Biochemist: The target is an acyl-CoA thioesterase from Alteromonas.

Target sequence: MAHPTTTFRFLAEPTDVNFGGNVHGGIVMKWIDQAAYACAAQWSKCYCVTVSANGIRFIKPIKVGQLVEITACLVHTGASSMHIYVVVKSGDATANTTSVANRCFITFMAVDCDGKPVHVPSYVPEDEQHMQLELVAMHAKDFAKQLDSDFTENIGVH

Starting minibinder: RRYFEIEMNGYDENRDEYLQALYKRFEAEGLTDEQRALFQEAADAYENGDTEAFREAIQALFGQ

Predicted starting complex, target first:
Amino acid sequence: MAHPTTTFRFLAEPTDVNFGGNVHGGIVMKWIDQAAYACAAQWSKCYCVTVSANGIRFIKPIKVGQLVEITACLVHTGASSMHIYVVVKSGDATANTTSVANRCFITFMAVDCDGKPVHVPSYVPEDEQHMQLELVAMHAKDFAKQLDSDFTENIGVH
Amino acid sequence: RRYFEIEMNGYDENRDEYLQALYKRFEAEGLTDEQRALFQEAADAYENGDTEAFREAIQALFGQ
């Protein structure tokens, strides 16, 4: 059984970059969202809404003309939620090597036409690597819950 | 034409419902005439069992 993944491959274009020649961080997040949505929609067969993004790490800039490879992998499911691990790699298109430029977790919820949660098929990891990815996703979910509590209780923002 | 490739693994084959989920997402953001045509191409490919044409239409949608 293959793990549920969606991979995008493309070249960074001049329209993706800021004045300094680096791809805008917002554009990278747009790419991440698109790849993760494709993964979530394929798994759930439903319209999905973004719940959160966690563990976002910009590791290196992406330059115009580089090959970009984005892999979105479903690593954990709740009743209606899908927790997707996304890795963005980039490298010189001619060098045949890429390295990690960004990684994060994105959570989607499947919803019906009224915006109510819809049950999704359960994901079960089948090897040690994916068991560890699920564990990390669950930790990220727990940290996000703690932040929500801190905002409400300590800062007063819901 | 922009180079853009999509690879999908580990999913059940039910492309009609997937296509509908994608359509709702793009519609909510505002469909262009080009996107509408690409969705029609994907729907036609699905009805004809043409998996390569379906893949190409989806790649074009995301590669805009």

All structures and binding effects discussed here are predicted, not measured.

The first candidate is N9Q/G10Q. Binder N9 pairs backbones with target T5, while G10 grazes target A2, H3, P4 and W43. Would the complex be more or less stable?

Structural biologist: Less stable, by prediction, with no reliable pose. Glutamine may not fit the glycine's loop position. The starting design remains the baseline until something beats it.

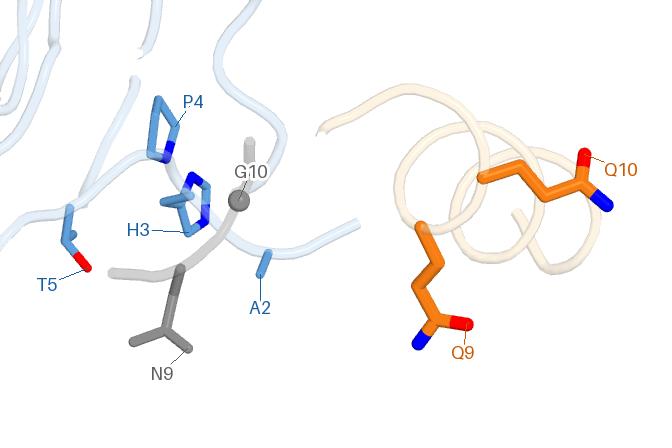
N9Q/G10Q is overlaid on the earlier pose, with old side chains gray, new ones orange, and target A2, H3, P4 and T5 blue. In every panel, a dashed line is a polar contact in that particular model; the text follows the consensus of the predictions, so the two can differ.

Biochemist: In N9K/R25L, the binder's helical R25 starts out salt-bridged to target D33 and resting against Y37 and Y47. Does this pair impair binding?

Structural biologist: Yes, predicted binding suffers badly, and no convincing pose emerges. Losing the salt bridge is a plausible cause.

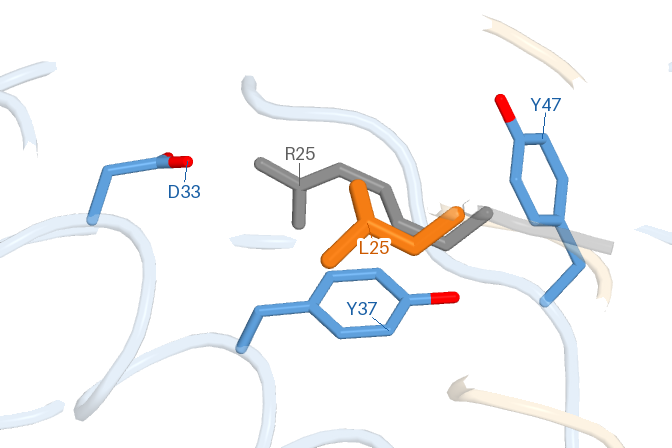
R25L is overlaid on the earlier pose beside target D33, Y37 and Y47.

Biochemist: E5Y/R25S changes that arginine along with binder E5, which pairs backbones with target R9. Could it weaken the interaction?

Structural biologist: Yes, it is expected to weaken it greatly. Placement is uncertain, but serine lacks arginine's reach and charge, which may matter.

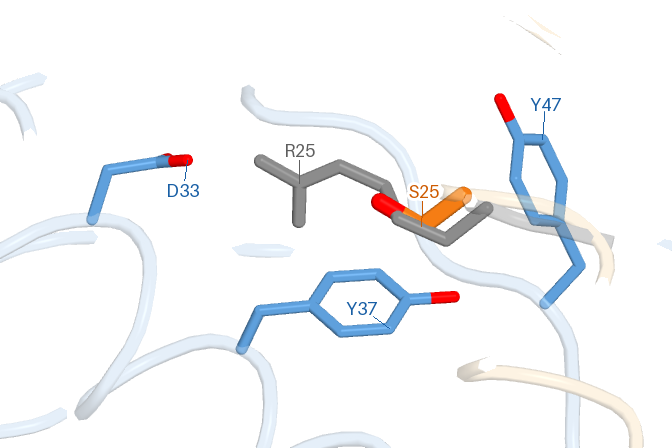
R25S is superimposed on the earlier pose near target D33, Y37 and Y47.

Biochemist: Binder loop residue Y11 nestles among target P4, T5, C39, Q42 and W43, hydrogen-bonding to T5 and T6. Is Y11W/R25E deleterious?

Structural biologist: Yes, severely in the prediction, with no dependable pose. Tryptophan may be too bulky, and glutamate could repel target D33.

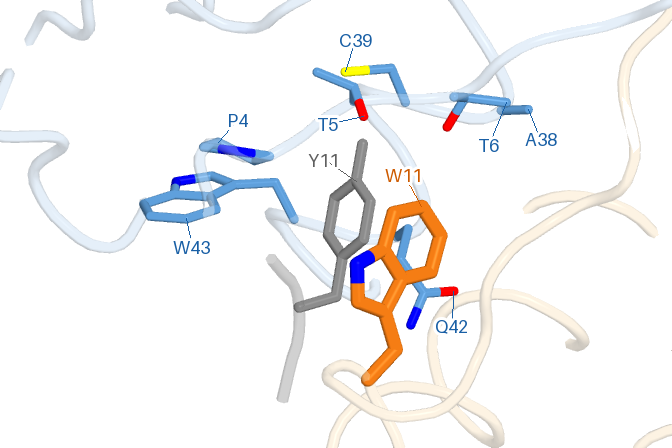
Y11W is overlaid on the earlier pose among target P4, T5, C39, Q42 and W43.

Biochemist: Binder Y18, on the first helix, lies against target A41 and Q42; binder A37, on the second, makes no lasting contact. Does Y18F/A37Q improve or worsen binding?

Structural biologist: It improves predicted binding and becomes the baseline. F18 also reaches target A38, and binder R1 replaces R2 against target E13. Shedding the hydroxyl probably suits the alanine-lined patch, though neither swap is tested alone.

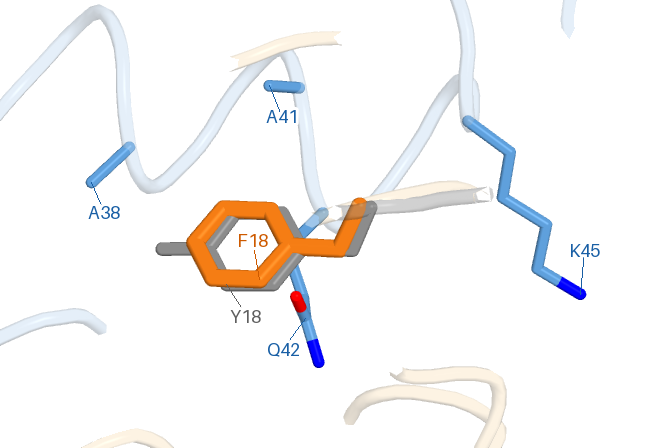
Y18F appears beside target A38, A41 and Q42.

Biochemist: Binder E7 pairs backbones with target T7. True or false: E7V/F18S, which also replaces the new ring, strengthens binding.

Structural biologist: False; modelled binding gets far weaker, without a trustworthy pose. Serine probably leaves the nonpolar patch uncovered.

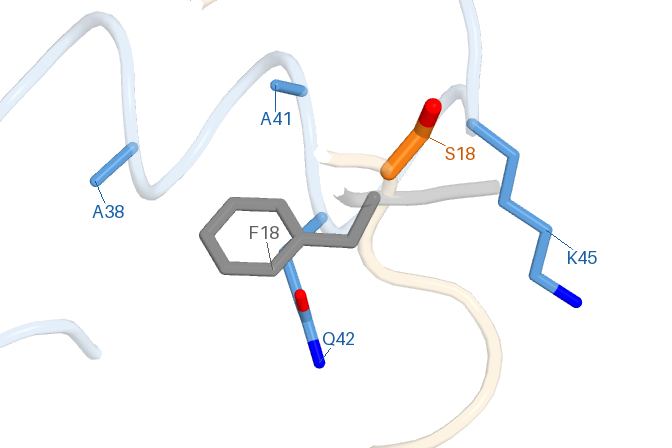
F18S is overlaid on the earlier pose near target A38, A41 and Q42.

Biochemist: On the binder's first helix, E17 touches target K45 and K24 touches target Y47. Would E17R/K24R make the complex more or less stable?

Structural biologist: About equally stable, as computed, so the baseline stays. Both contacts persist and R17 hydrogen-bonds to the target's K45 backbone, but binder R25 loses target Y47. These changes may offset each other.

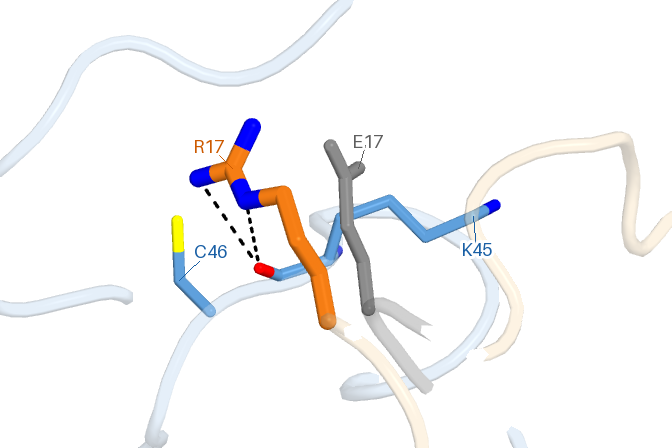
E17R is shown with target K45 and C46.

Biochemist: Binder loop residue F4 leans on target F8 and F10, and binder strand residue M8 on target T6. Does F4M/M8F impair binding?

Structural biologist: No, predicted binding improves, and both swaps carry forward. M4 keeps those partners, binder F8 adds target Q42, and binder R2 takes over R1's contacts. The new ring may better span the target's strand and helix, though either swap could be responsible.

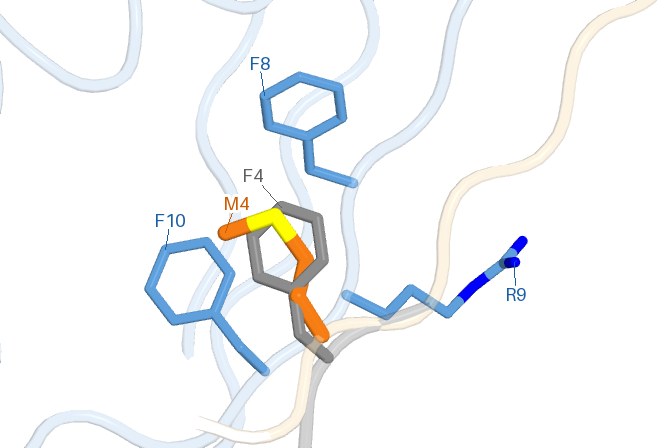
F4M appears alongside target F8, R9 and F10.

Biochemist: Binder E7 now also salt-bridges target R9, while F62, on the binder's third helix, meets target F8 and Q34. Could E7L/F62M weaken the interaction?

Structural biologist: Yes, a large loss is predicted, with no settled pose. Removing either the charge or the ring could explain it.

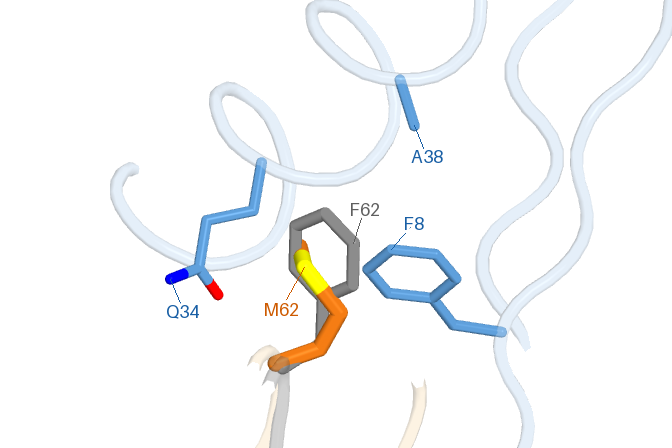
F62M is overlaid on the earlier pose beside target F8, Q34 and A38.

Biochemist: Y11M/K24P replaces the binder's tyrosine near target W43 and its lysine against target Y47. Is that deleterious?

Structural biologist: Yes, strongly so by prediction, and the pose is unreliable. Methionine lacks the hydrogen-bonding hydroxyl, and proline may disrupt the helix.

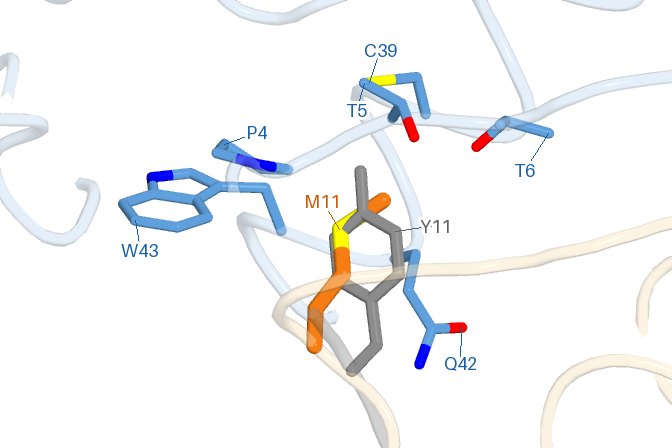
Y11M is shown among target P4, T5, T6, C39, Q42 and W43.

Biochemist: F18V/R25I alters the binder's ring on target A38 and its bridge to target D33. Is binding better or worse?

Structural biologist: Much worse, as modelled, with no credible pose. Both replacements are short and beta-branched, probably costing reach and helix stability.

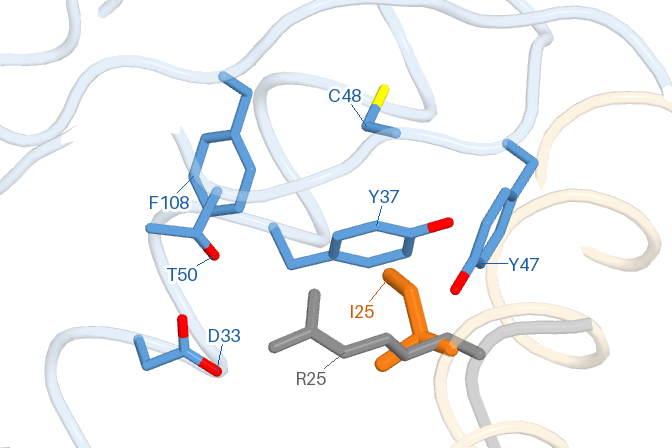
R25I is superimposed on the earlier pose near target D33, Y37 and Y47.

Biochemist: Binder F8 contacts target T6 and Q42, and the binder's helical L22 contacts target Y37. True or false: F8I/L22A strengthens binding.

Structural biologist: False; predicted binding falls sharply. I8 keeps both partners, but A22 only skims target Y37. Although binder N9 gains target A2 and H3, binder Y11 loses target P4, Q42 and W43. Smaller side chains may let the interface shift.

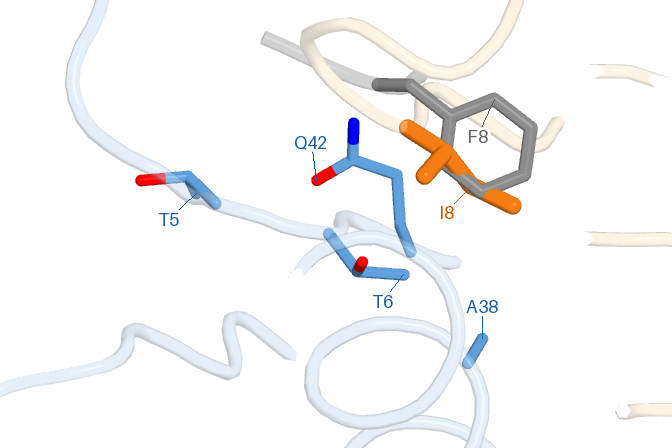
F8I appears with target T5, T6, A38 and Q42.

Biochemist: Binder A21, in the first helix, touches target C46, and its backbone hydrogen-bonds to target Y37. Would N9A/A21E, which also changes target T5's strand partner, raise or lower stability?

Structural biologist: The complex is predicted to be far less stable, with no clear pose. Glutamate may be too large and charged for alanine's niche.

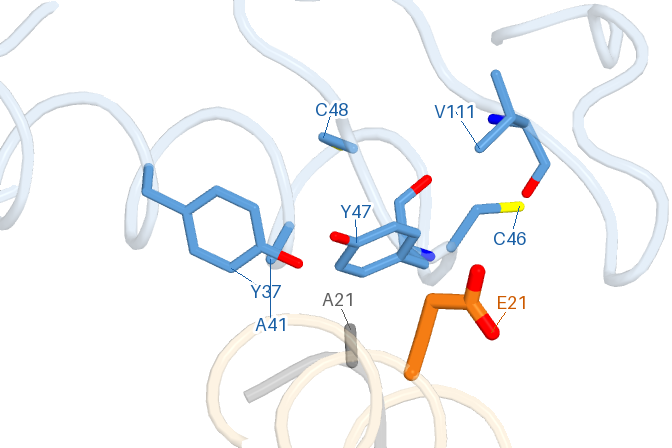
A21E is overlaid on the earlier pose among target Y37, A41, C46 and Y47.

Biochemist: Binder Y11 hydrogen-bonds to the target's T5 backbone, and F18 covers target A38, A41 and Q42. Does Y11F/F18I impair binding?

Structural biologist: Yes, heavily in the prediction. F11 holds no persistent contact and I18 retains only target Q42, though binder N9 gains a hydrogen bond to target H3. The tyrosine hydroxyl may anchor the loop, but the second swap clouds that inference.

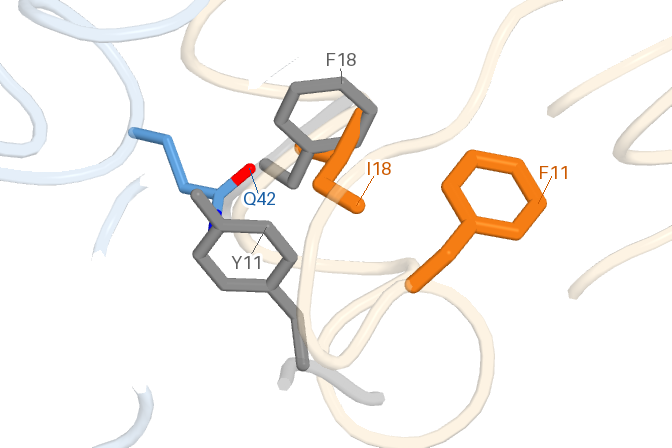
Y11F/F18I is shown near target Q42, with the old binder overlaid on the new pose.

Biochemist: Binder A21 sits against target C46, and A28, further along the helix, brushes target Y47. Could A21V/A28G weaken the interaction?

Structural biologist: Yes, it is expected to weaken it markedly, and placement is uncertain. Even valine may crowd that niche, while glycine could loosen the helix.

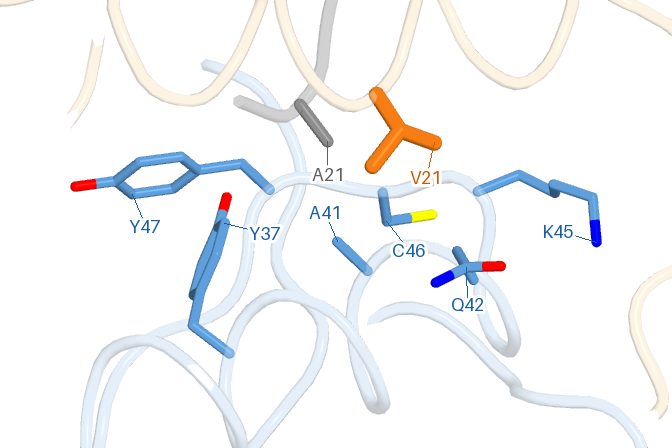
A21V appears among target Y37, A41, C46 and Y47.

Biochemist: Binder loop residue Y3 only grazes target R9 and F10, and binder N9 pairs with target T5. Is Y3H/N9E deleterious?

Structural biologist: No; it is predicted to be advantageous and becomes the baseline. Both positions keep their contacts, and binder Y11 adds a hydrogen bond to the target's T6 backbone. The swapped residues' own contacts don't explain the gain.

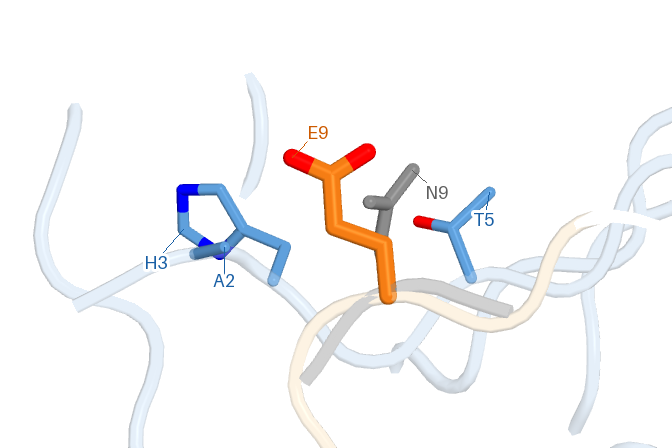
N9E is shown beside target A2, H3 and T5.

Biochemist: Binder G10 lightly touches the target's N-terminal loop and W43, and F18 rests on target A38, A41 and Q42. Does G10D/F18L improve or worsen binding?

Structural biologist: It greatly worsens modelled binding. D10 merely brushes target Q42, and L18 keeps only target A41. Binder F8 gains target A38, but binder Y11 loses target P4 and T5. Replacing glycine may distort the loop, while leucine covers less surface.

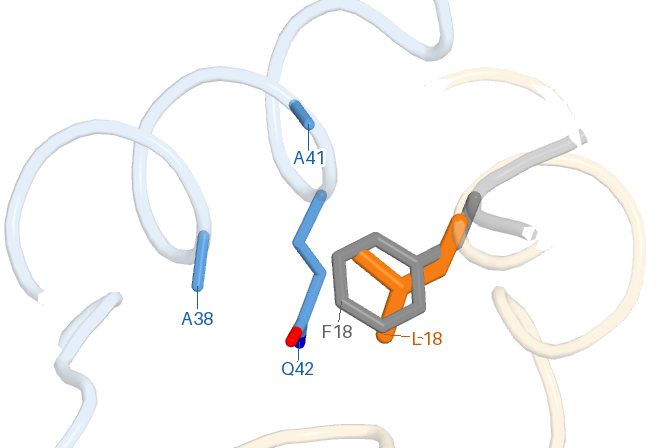
F18L appears beside target A38, A41 and Q42.

Biochemist: Which design is best overall?

Structural biologist: The one combining Y18F/A37Q, F4M/M8F and Y3H/N9E. It is predicted to bind far better than the start, with a confidently modelled interface.

Its sequence: RRHMEIEFEGYDENRDEFLQALYKRFEAEGLTDEQRQLFQEAADAYENGDTEAFREAIQALFGQ

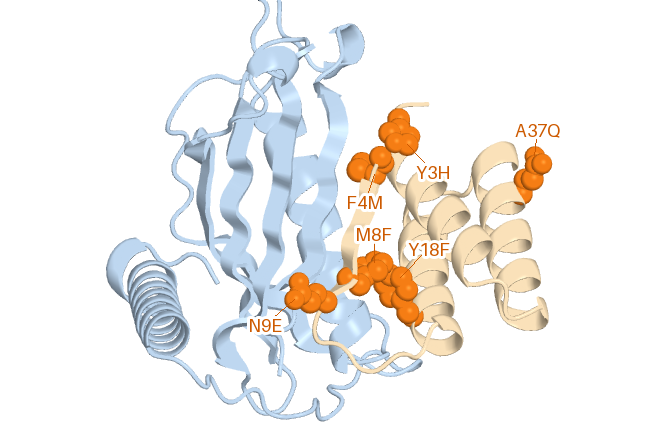
The final complex shows the target in pale blue and the binder in pale orange, with side chains changed from the start as orange spheres.

Biochemist: What does this target want from a binder?

Structural biologist: The predictions favor a binder strand whose positions 5, 7 and 9 pair backbones with target R9, T7 and T5. Nonpolar binder M4, I6 and F62 gather around target F8, the binder's own F8 spans target T6 and Q42, and binder R2 salt-bridges target D16. The following binder loop seems to want glycine at 10 and tyrosine at 11.

On the binder's first helix, they favor phenylalanine at 18, a small alanine at 21, leucine at 22 against target Y37, and arginine at 25 opposite target D33. Positions 17 and 24 tolerate arginine.

They argue against losing the ring at 18, enlarging 10 or 21, replacing Y11 or R25, and putting proline or glycine in that helix. Because every swap comes paired with another, these preferences for individual positions remain inferences.